A nanobody against a helix and strand of HypA

The site on the hydrogenase maturation nickel metallochaperone HypA, from the Parcubacteria group, asks a binder to satisfy two kinds of chemistry at once. A helix presents a tyrosine ring among charged side chains, while a nearby strand offers backbone hydrogen bonds and small polar serines. A binder has to cover the nonpolar surface without burying polar groups that have no partner.

The target sequence, which may be one domain of the protein: MHDIHVANKVYKLVLEYAQKTGLKIVKKVEIDLGSITEHGANISAENLEFNLKMLGRDFFPDDVQINISKVTGSDWKLVSISGD

The starting nanobody (VHH): QVQLVESGGGSVQAGGSLRLSCAASGSGYIIIAMGWFRQAPGKEREGVAALRTFTGATYYADSVKGRFTVSLDNAKNTVYLQMNSLKPEDTALYYCAAQVLLRNGNDYRPGSEYWGQGTQVTVSA

A model of the two together, with the target as the first chain:
Amino acid sequence: MHDIHVANKVYKLVLEYAQKTGLKIVKKVEIDLGSITEHGANISAENLEFNLKMLGRDFFPDDVQINISKVTGSDWKLVSISGD
Amino acid sequence: QVQLVESGGGSVQAGGSLRLSCAASGSGYIIIAMGWFRQAPGKEREGVAALRTFTGATYYADSVKGRFTVSLDNAKNTVYLQMNSLKPEDTALYYCAAQVLLRNGNDYRPGSEYWGQGTQVTVSA
């Protein structure tokens, strides 16, 4: 079962930053993902990317780049957003 | 870098009111949150009140809830702390802090927290 809780937090932050910056289109999102365990399962980069694309299906362009780097530690960080 | 300038501190008697202001200046930044922290002599710094600039969501320490109000003037990039029904326990150095996004062209990255110099609030019995 996918853990969508982290994906919701990340997506809300991307929306907030896009609104505050005035970007018209978010073309790239960079995320550092540590080892996060919820209900006994680690969140994989692949599941996070899938959930973000589903949450933002009416927001992201079809060719959005969601780059997730696995890092040490137990938290996540939104590294950057960019676009036009 | 963003500079934060606090004002409005001073001395009052218990039961009185003060309004603190924190003005942010500079360019190349988007402010995403602002807040107030305080530190009394011999104590650790503690959060007092904060807000997120996009949603307007506010947060208060339990010890000030109902007495303090944080607000924002977006046009001036200024956050305020209205402090009513002041108590001697509120005596402290009050700091403004801001969380920002740094702009580089069309690329935006979270920055570190920025802090003001602090403004003294003293409440006499």

Numbering runs sequentially along each chain and follows no antibody scheme. All structures and binding outcomes here come from computation, and none has been measured.

At the start, the binder's CDR1 and CDR2 loops face the helix around target Glu16, Tyr17 and Lys20. CDR3 reaches both the helix and the strand, pairing its backbone with target Ile81 and Gly83. Each round edits the template, meaning the best binder so far, and is compared with it.

Round 1. With phenylalanine in place of Asp107, computed binding goes down. In the template, this CDR3 aspartate rests against target Ser82. The variant has no reliable modelled position on the target, so its contacts are unknown. A large, wholly nonpolar ring may be a poor neighbour for the serine hydroxyl. The starting design remains the template.

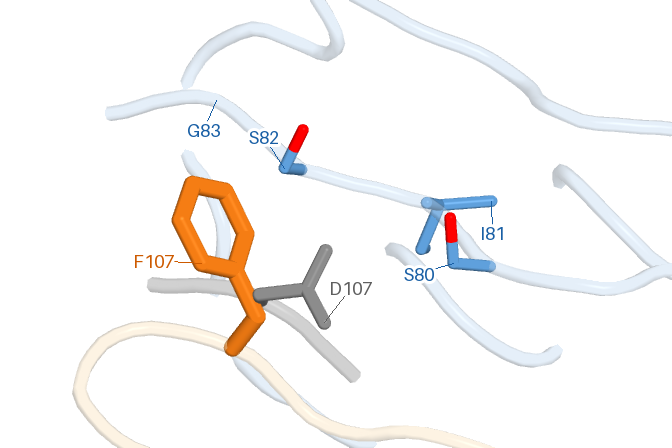
Phenylalanine (orange) in place of Asp107 (gray) is overlaid on the template's pose, with target Ser80, Ile81, Ser82 and Gly83 in blue. Here and below, any dashes link polar atoms that lie close in one sampled model; the text follows the consensus of the predictions, so the two can differ.

Round 2. Phenylalanine in place of Leu101 lowers computed binding and is dropped. The CDR3 leucine lies against target Tyr17, and the variant cannot be placed with confidence. Both side chains are hydrophobic, so the likely difficulty is shape: a rigid ring may not fit where the smaller, branched leucine does.

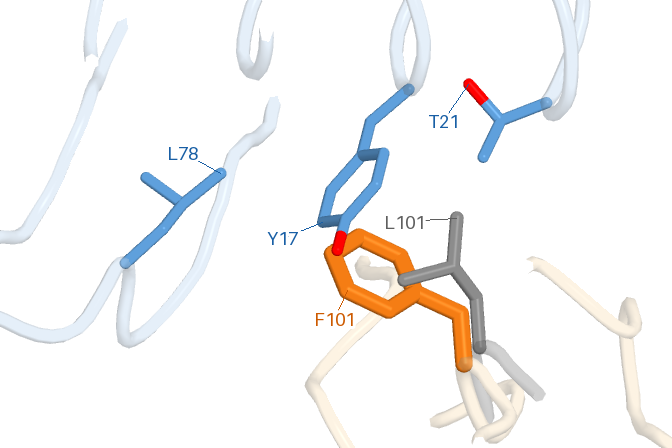
Phenylalanine in place of Leu101 is shown with target Tyr17, Thr21 and Leu78.

Round 3. Valine in place of Arg109 sends computed binding down. The CDR3 arginine forms a salt bridge with target Glu30 and leans on target Ser80, whereas the variant finds no dependable binding arrangement. Short, nonpolar valine probably lacks the reach and polarity that suit this part of the sheet. The template keeps arginine.

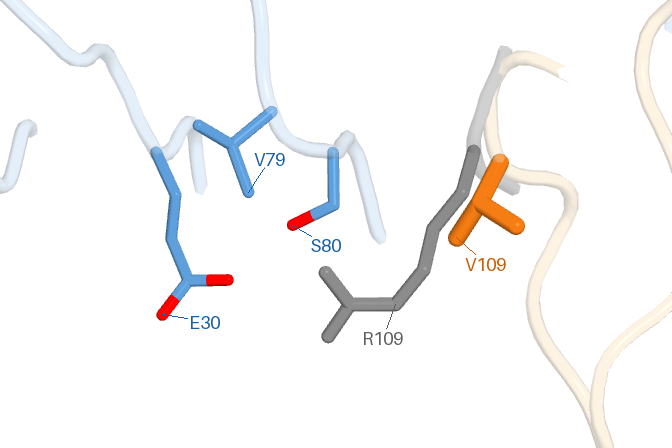
Valine in place of Arg109 is overlaid on the template's pose near target Glu30, Val79 and Ser80.

Round 4. The edits are leucine in place of Ile31, valine in place of Leu101 and glycine in place of Asp107. Computed binding goes down, and none is kept. In the template, Ile31 of CDR1 only grazes target Lys20, while the two CDR3 residues meet target Tyr17 and Ser82. The new contacts are too uncertain to read. Valine may fall short of the tyrosine and glycine may loosen the loop, but the effects cannot be separated.

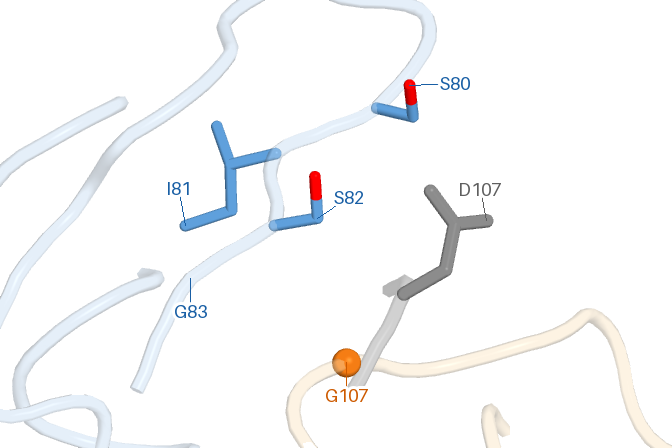
Glycine in place of Asp107 appears with target Ser80, Ile81, Ser82 and Gly83.

Round 5. Tyrosine in place of Ile30 leaves computed binding about the same. The CDR1 isoleucine touches target Lys20, and the larger ring reaches target Thr21 as well. Elsewhere, binder Asp107 trades packing against target Ser82 for a hydrogen bond to it, and binder Phe54 loses contact with target Lys20. These shifts may offset one another, and the template stands.

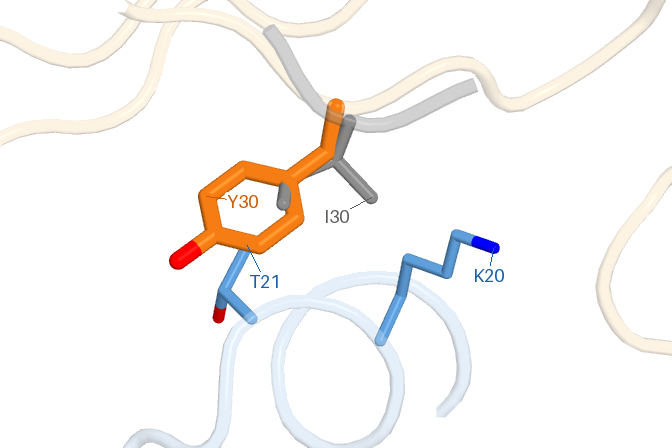
Tyrosine in place of Ile30 is shown beside target Lys20 and Thr21.

Round 6. With glycine in place of Tyr108, computed binding falls. This CDR3 tyrosine links the two halves of the site: its side chain covers target Thr21 and Leu23 while its backbone hydrogen bonds to that of target Ile81. No convincing complex emerges for the variant. Glycine removes the ring and adds flexibility, which plausibly costs both the packing and the backbone pairing. Tyrosine stays.

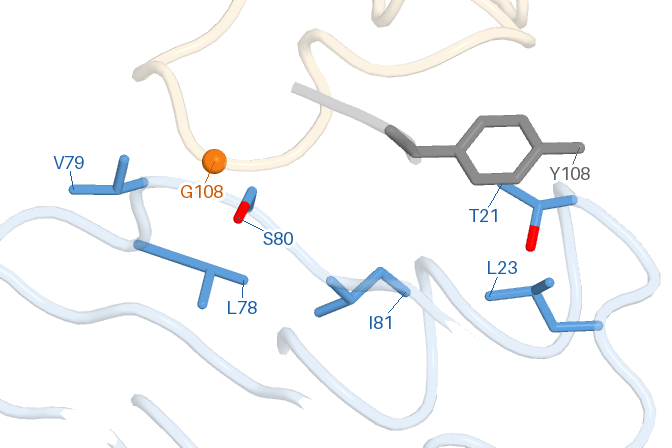
Glycine in place of Tyr108 is overlaid on the template's pose, with target Thr21, Leu23 and Leu78 through Ile81.

Round 7. Valine in place of Leu101, together with glutamate in place of Asp107, takes computed binding down. The original residues contact target Tyr17 and Ser82, and where their replacements sit is unresolved. Each edit preserves chemical class but alters length, which suggests that fit matters at one or both positions. Valine at 101 is shared with round 4, though neither round tests it alone. Both edits are discarded.

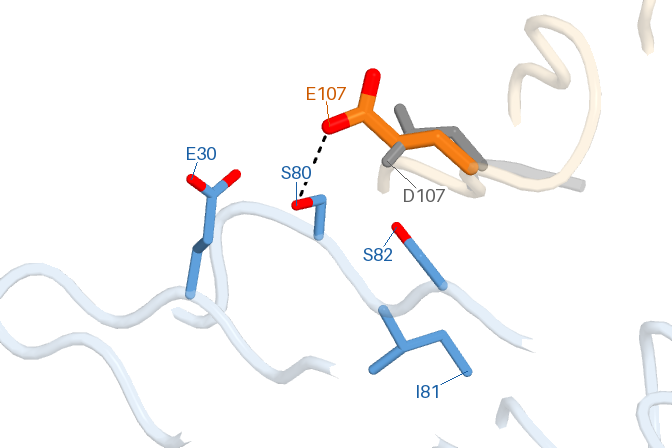
Glutamate in place of Asp107 is shown with target Glu30, Ser80, Ile81 and Ser82.

Round 8. With leucine in place of Phe54, computed binding goes up. This CDR2 position lies against target Glu16, Gln19 and Lys20 both before and after, so the contacts alone do not explain the gain. A smaller, more flexible side chain may settle more easily against the carbon stems of these long polar residues. Leu54 enters the template.

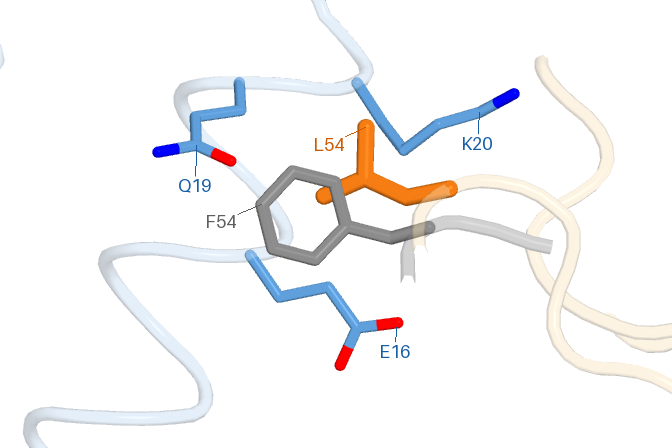
Leucine in place of Phe54 appears with target Glu16, Gln19 and Lys20.

Round 9. Valine in place of Ile30 and histidine in place of Asp107 together raise computed binding. In the current template Ile30 touches target Lys20 and Thr21, and valine keeps only the lysine contact. Histidine hydrogen bonds to target Ser82, where aspartate simply rests against it. That bond may help, although neither edit is isolated. Binder Arg109 loses its salt bridge to target Glu30, so that pairing appears dispensable. Both edits carry forward.

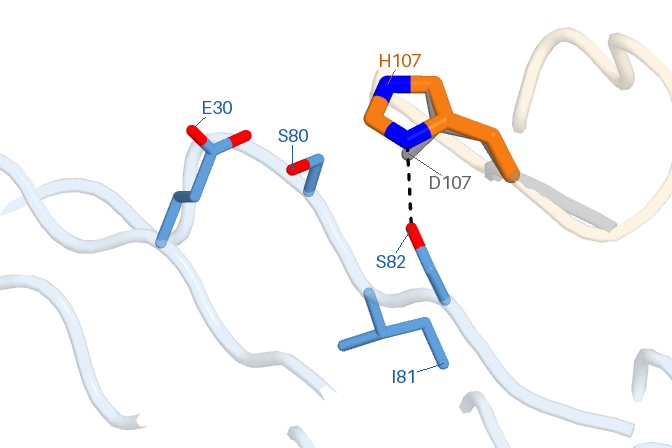
Histidine in place of Asp107 is shown with target Glu30, Ser80, Ile81 and Ser82.

Round 10. With asparagine in place of Ile32 and tyrosine in place of Leu54, computed binding drops sharply. Ile32 of CDR1 sits against target Tyr17, and Leu54 covers target Glu16, Gln19 and Lys20. The variant has no trustworthy placement. A polar amide is probably a poor substitute for hydrocarbon beside the target's ring, and tyrosine restores the bulk removed in round 8. Either could contribute, and the template is unchanged.

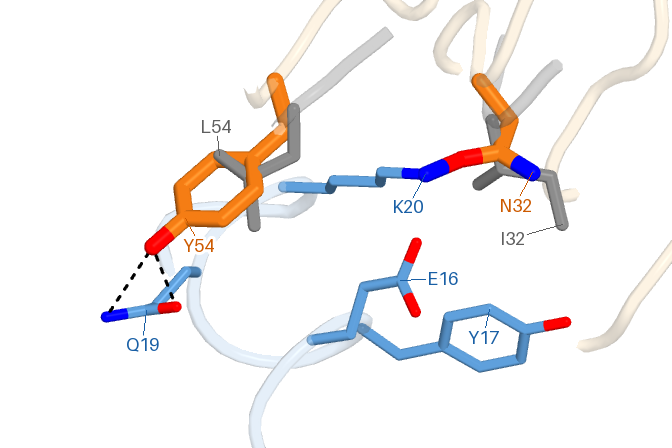
Tyrosine in place of Leu54 and asparagine in place of Ile32 appear with target Glu16, Tyr17, Gln19 and Lys20.

Round 11. Serine in place of Asn104 and glycine in place of Glu113 bring computed binding up. Neither CDR3 position has a consistent contact with the target before or after, so the contacts offer no explanation. An indirect effect through loop shape or the loss of a negative charge is possible. Both edits join the template.

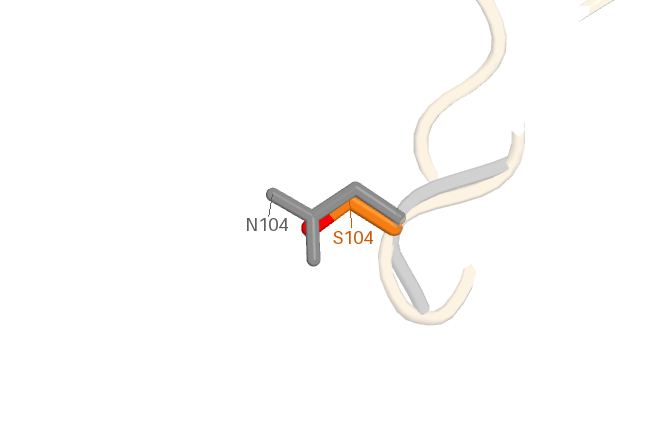
Serine in place of Asn104 is shown with no target residue near enough to draw.

Round 12. Glutamate in place of Val30 comes with phenylalanine in place of Tyr108, and computed binding goes down. Phenylalanine retains the packing against target Thr21 and Leu23 and the backbone bond to target Ile81. Position 30 shifts from target Lys20 to Thr21, forming no salt bridge with the lysine, which instead gains a hydrogen bond to the backbone of binder Ile31. Glutamate seems the likelier cause, since the contacts change around it. Neither edit is kept.

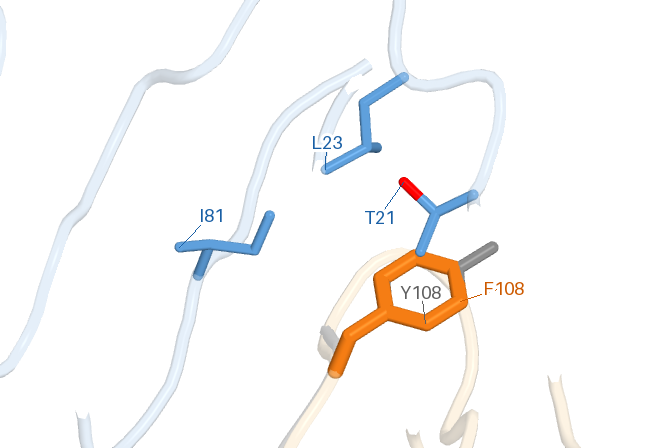
Phenylalanine in place of Tyr108 is shown with target Thr21, Leu23 and Ile81.

Round 13. With phenylalanine in place of Tyr108 and lysine in place of Arg109, computed binding holds roughly level. The ring again preserves the tyrosine's contacts. Lysine settles against target Ser80, whereas the template's arginine now only brushes target Val79 and Ser80, and binder His107 loses its hydrogen bond to target Ser82. Unless the edits compensate for each other, the tyrosine hydroxyl matters little, which adds to the suspicion of glutamate in round 12. The template stays as it is.

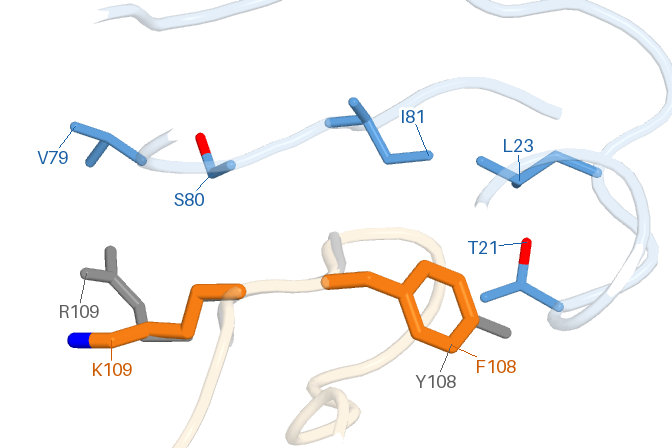
Phenylalanine in place of Tyr108 and lysine in place of Arg109 appear with target Thr21, Leu23, Val79, Ser80 and Ile81.

Round 14. The edits are valine in place of Leu54, aspartate in place of Leu101 and proline in place of Tyr108. Computed binding goes down steeply, and all are dropped. The original residues all contact the target helix, and the variant yields no credible arrangement. Aspartate would put a charge against target Tyr17, while proline lacks both the aromatic ring and the amide hydrogen used in strand pairing. Valine also shortens the reach of CDR2. Any of these could contribute to the loss.

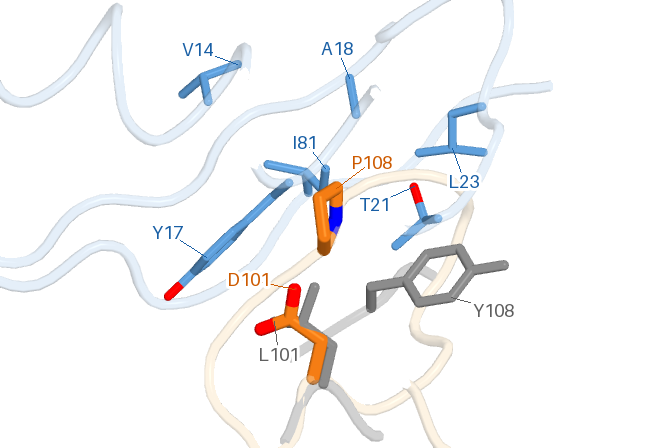
Proline in place of Tyr108 and aspartate in place of Leu101 are overlaid on the template's pose, with target residues including Tyr17, Thr21, Leu23 and Ile81.

Round 15. Asparagine in place of Thr55 makes little difference to computed binding. Neither residue engages the target steadily from this CDR2 position, so an exchange of small polar side chains plausibly has little to disturb. The template retains threonine.

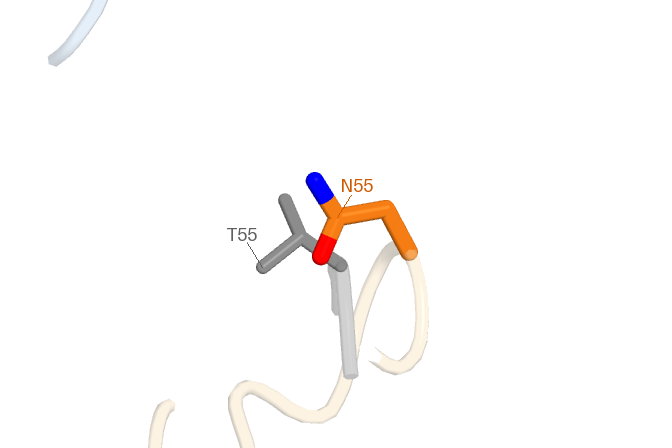
Asparagine in place of Thr55 is shown, with the target too distant to be drawn.

Round 16. With serine in place of Arg52, alanine in place of Thr53 and arginine in place of Gly111, computed binding rises. In CDR2, position 52 gives up its salt bridge to target Glu16, while alanine maintains a hydrogen bond to target Lys20 through its backbone. Position 111 in CDR3 has no lasting target contact in either form. Binder Leu54 leaves target Gln19, and both it and binder Pro110 gain contact with target Tyr17. Fuller enclosure of that ring may outweigh the lost salt bridge, though no single edit can be credited. All three carry forward.

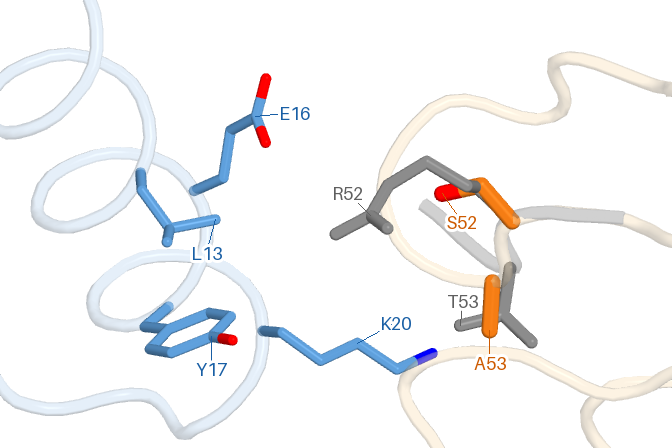
Alanine in place of Thr53 and serine in place of Arg52 appear with target Leu13, Glu16, Tyr17 and Lys20.

Round 17. Threonine in place of both Val30 and Leu101 drives computed binding far down. The template's residues lie against target Lys20 and Tyr17 respectively, and the variant's contacts cannot be assigned reliably. Each edit brings a hydroxyl into a nonpolar contact, where shedding water is probably costly, and position 101 also loses length. The template is retained.

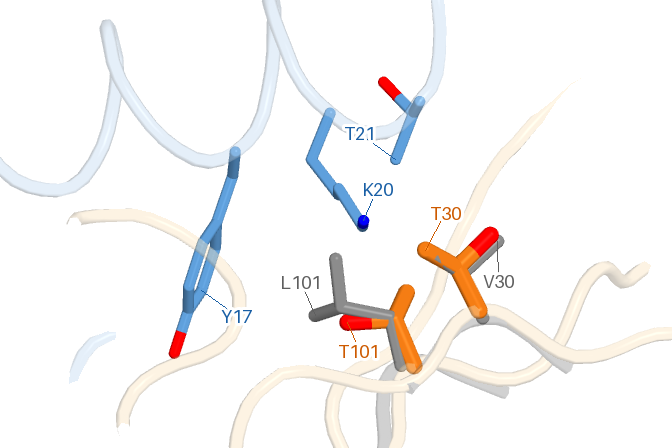
Threonines in place of Leu101 and Val30 are overlaid on the template's pose near target Tyr17, Lys20 and Thr21.

The best design overall is the template left by round 16: QVQLVESGGGSVQAGGSLRLSCAASGSGYVIIAMGWFRQAPGKEREGVAALSALTGATYYADSVKGRFTVSLDNAKNTVYLQMNSLKPEDTALYYCAAQVLLRSGNHYRPRSGYWGQGTQVTVSA

It differs from the start by Val30, Ser52, Ala53, Leu54, Ser104, His107, Arg111 and Gly113. Its computed binding is far above that of the starting nanobody, and its interface is predicted with moderate confidence.

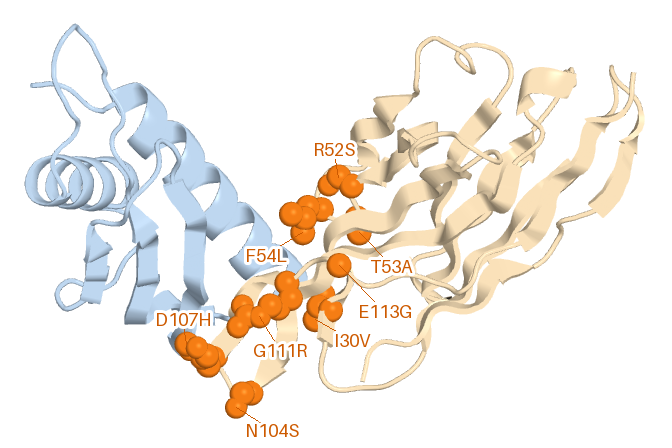
The final complex shows the target in pale blue and the binder in pale orange, with side chains that differ from the start as orange spheres.

On the helix, the predictions favor nonpolar cover for target Tyr17, supplied by binder Ile32, Leu54, Leu101 and Pro110. Leucine does better than phenylalanine at both 54 and 101, and every variant that replaces Leu101 loses computed binding, though most carry other edits too. Target Lys20 is met by a nonpolar side chain at binder position 30 and by hydrogen bonds from the binder's Ala53 backbone and framework Asn74.

Along the strand, the predictions favor backbone pairing from binder Asn106 and Tyr108 to target Gly83 and Ile81, with an aromatic ring at 108 covering target Thr21 and Leu23. Histidine at 107 appears to suit target Ser82, and a long, positively charged side chain suits 109. The starting salt bridges to target Glu16 and Glu30 both disappear in rounds where computed binding improves, so neither seems necessary. The predictions argue against glycine at 108, phenylalanine at 107 and valine at 109. On the weaker evidence of combined edits, they also argue against proline at 108 and small polar or acidic side chains at 30, 32 and 101.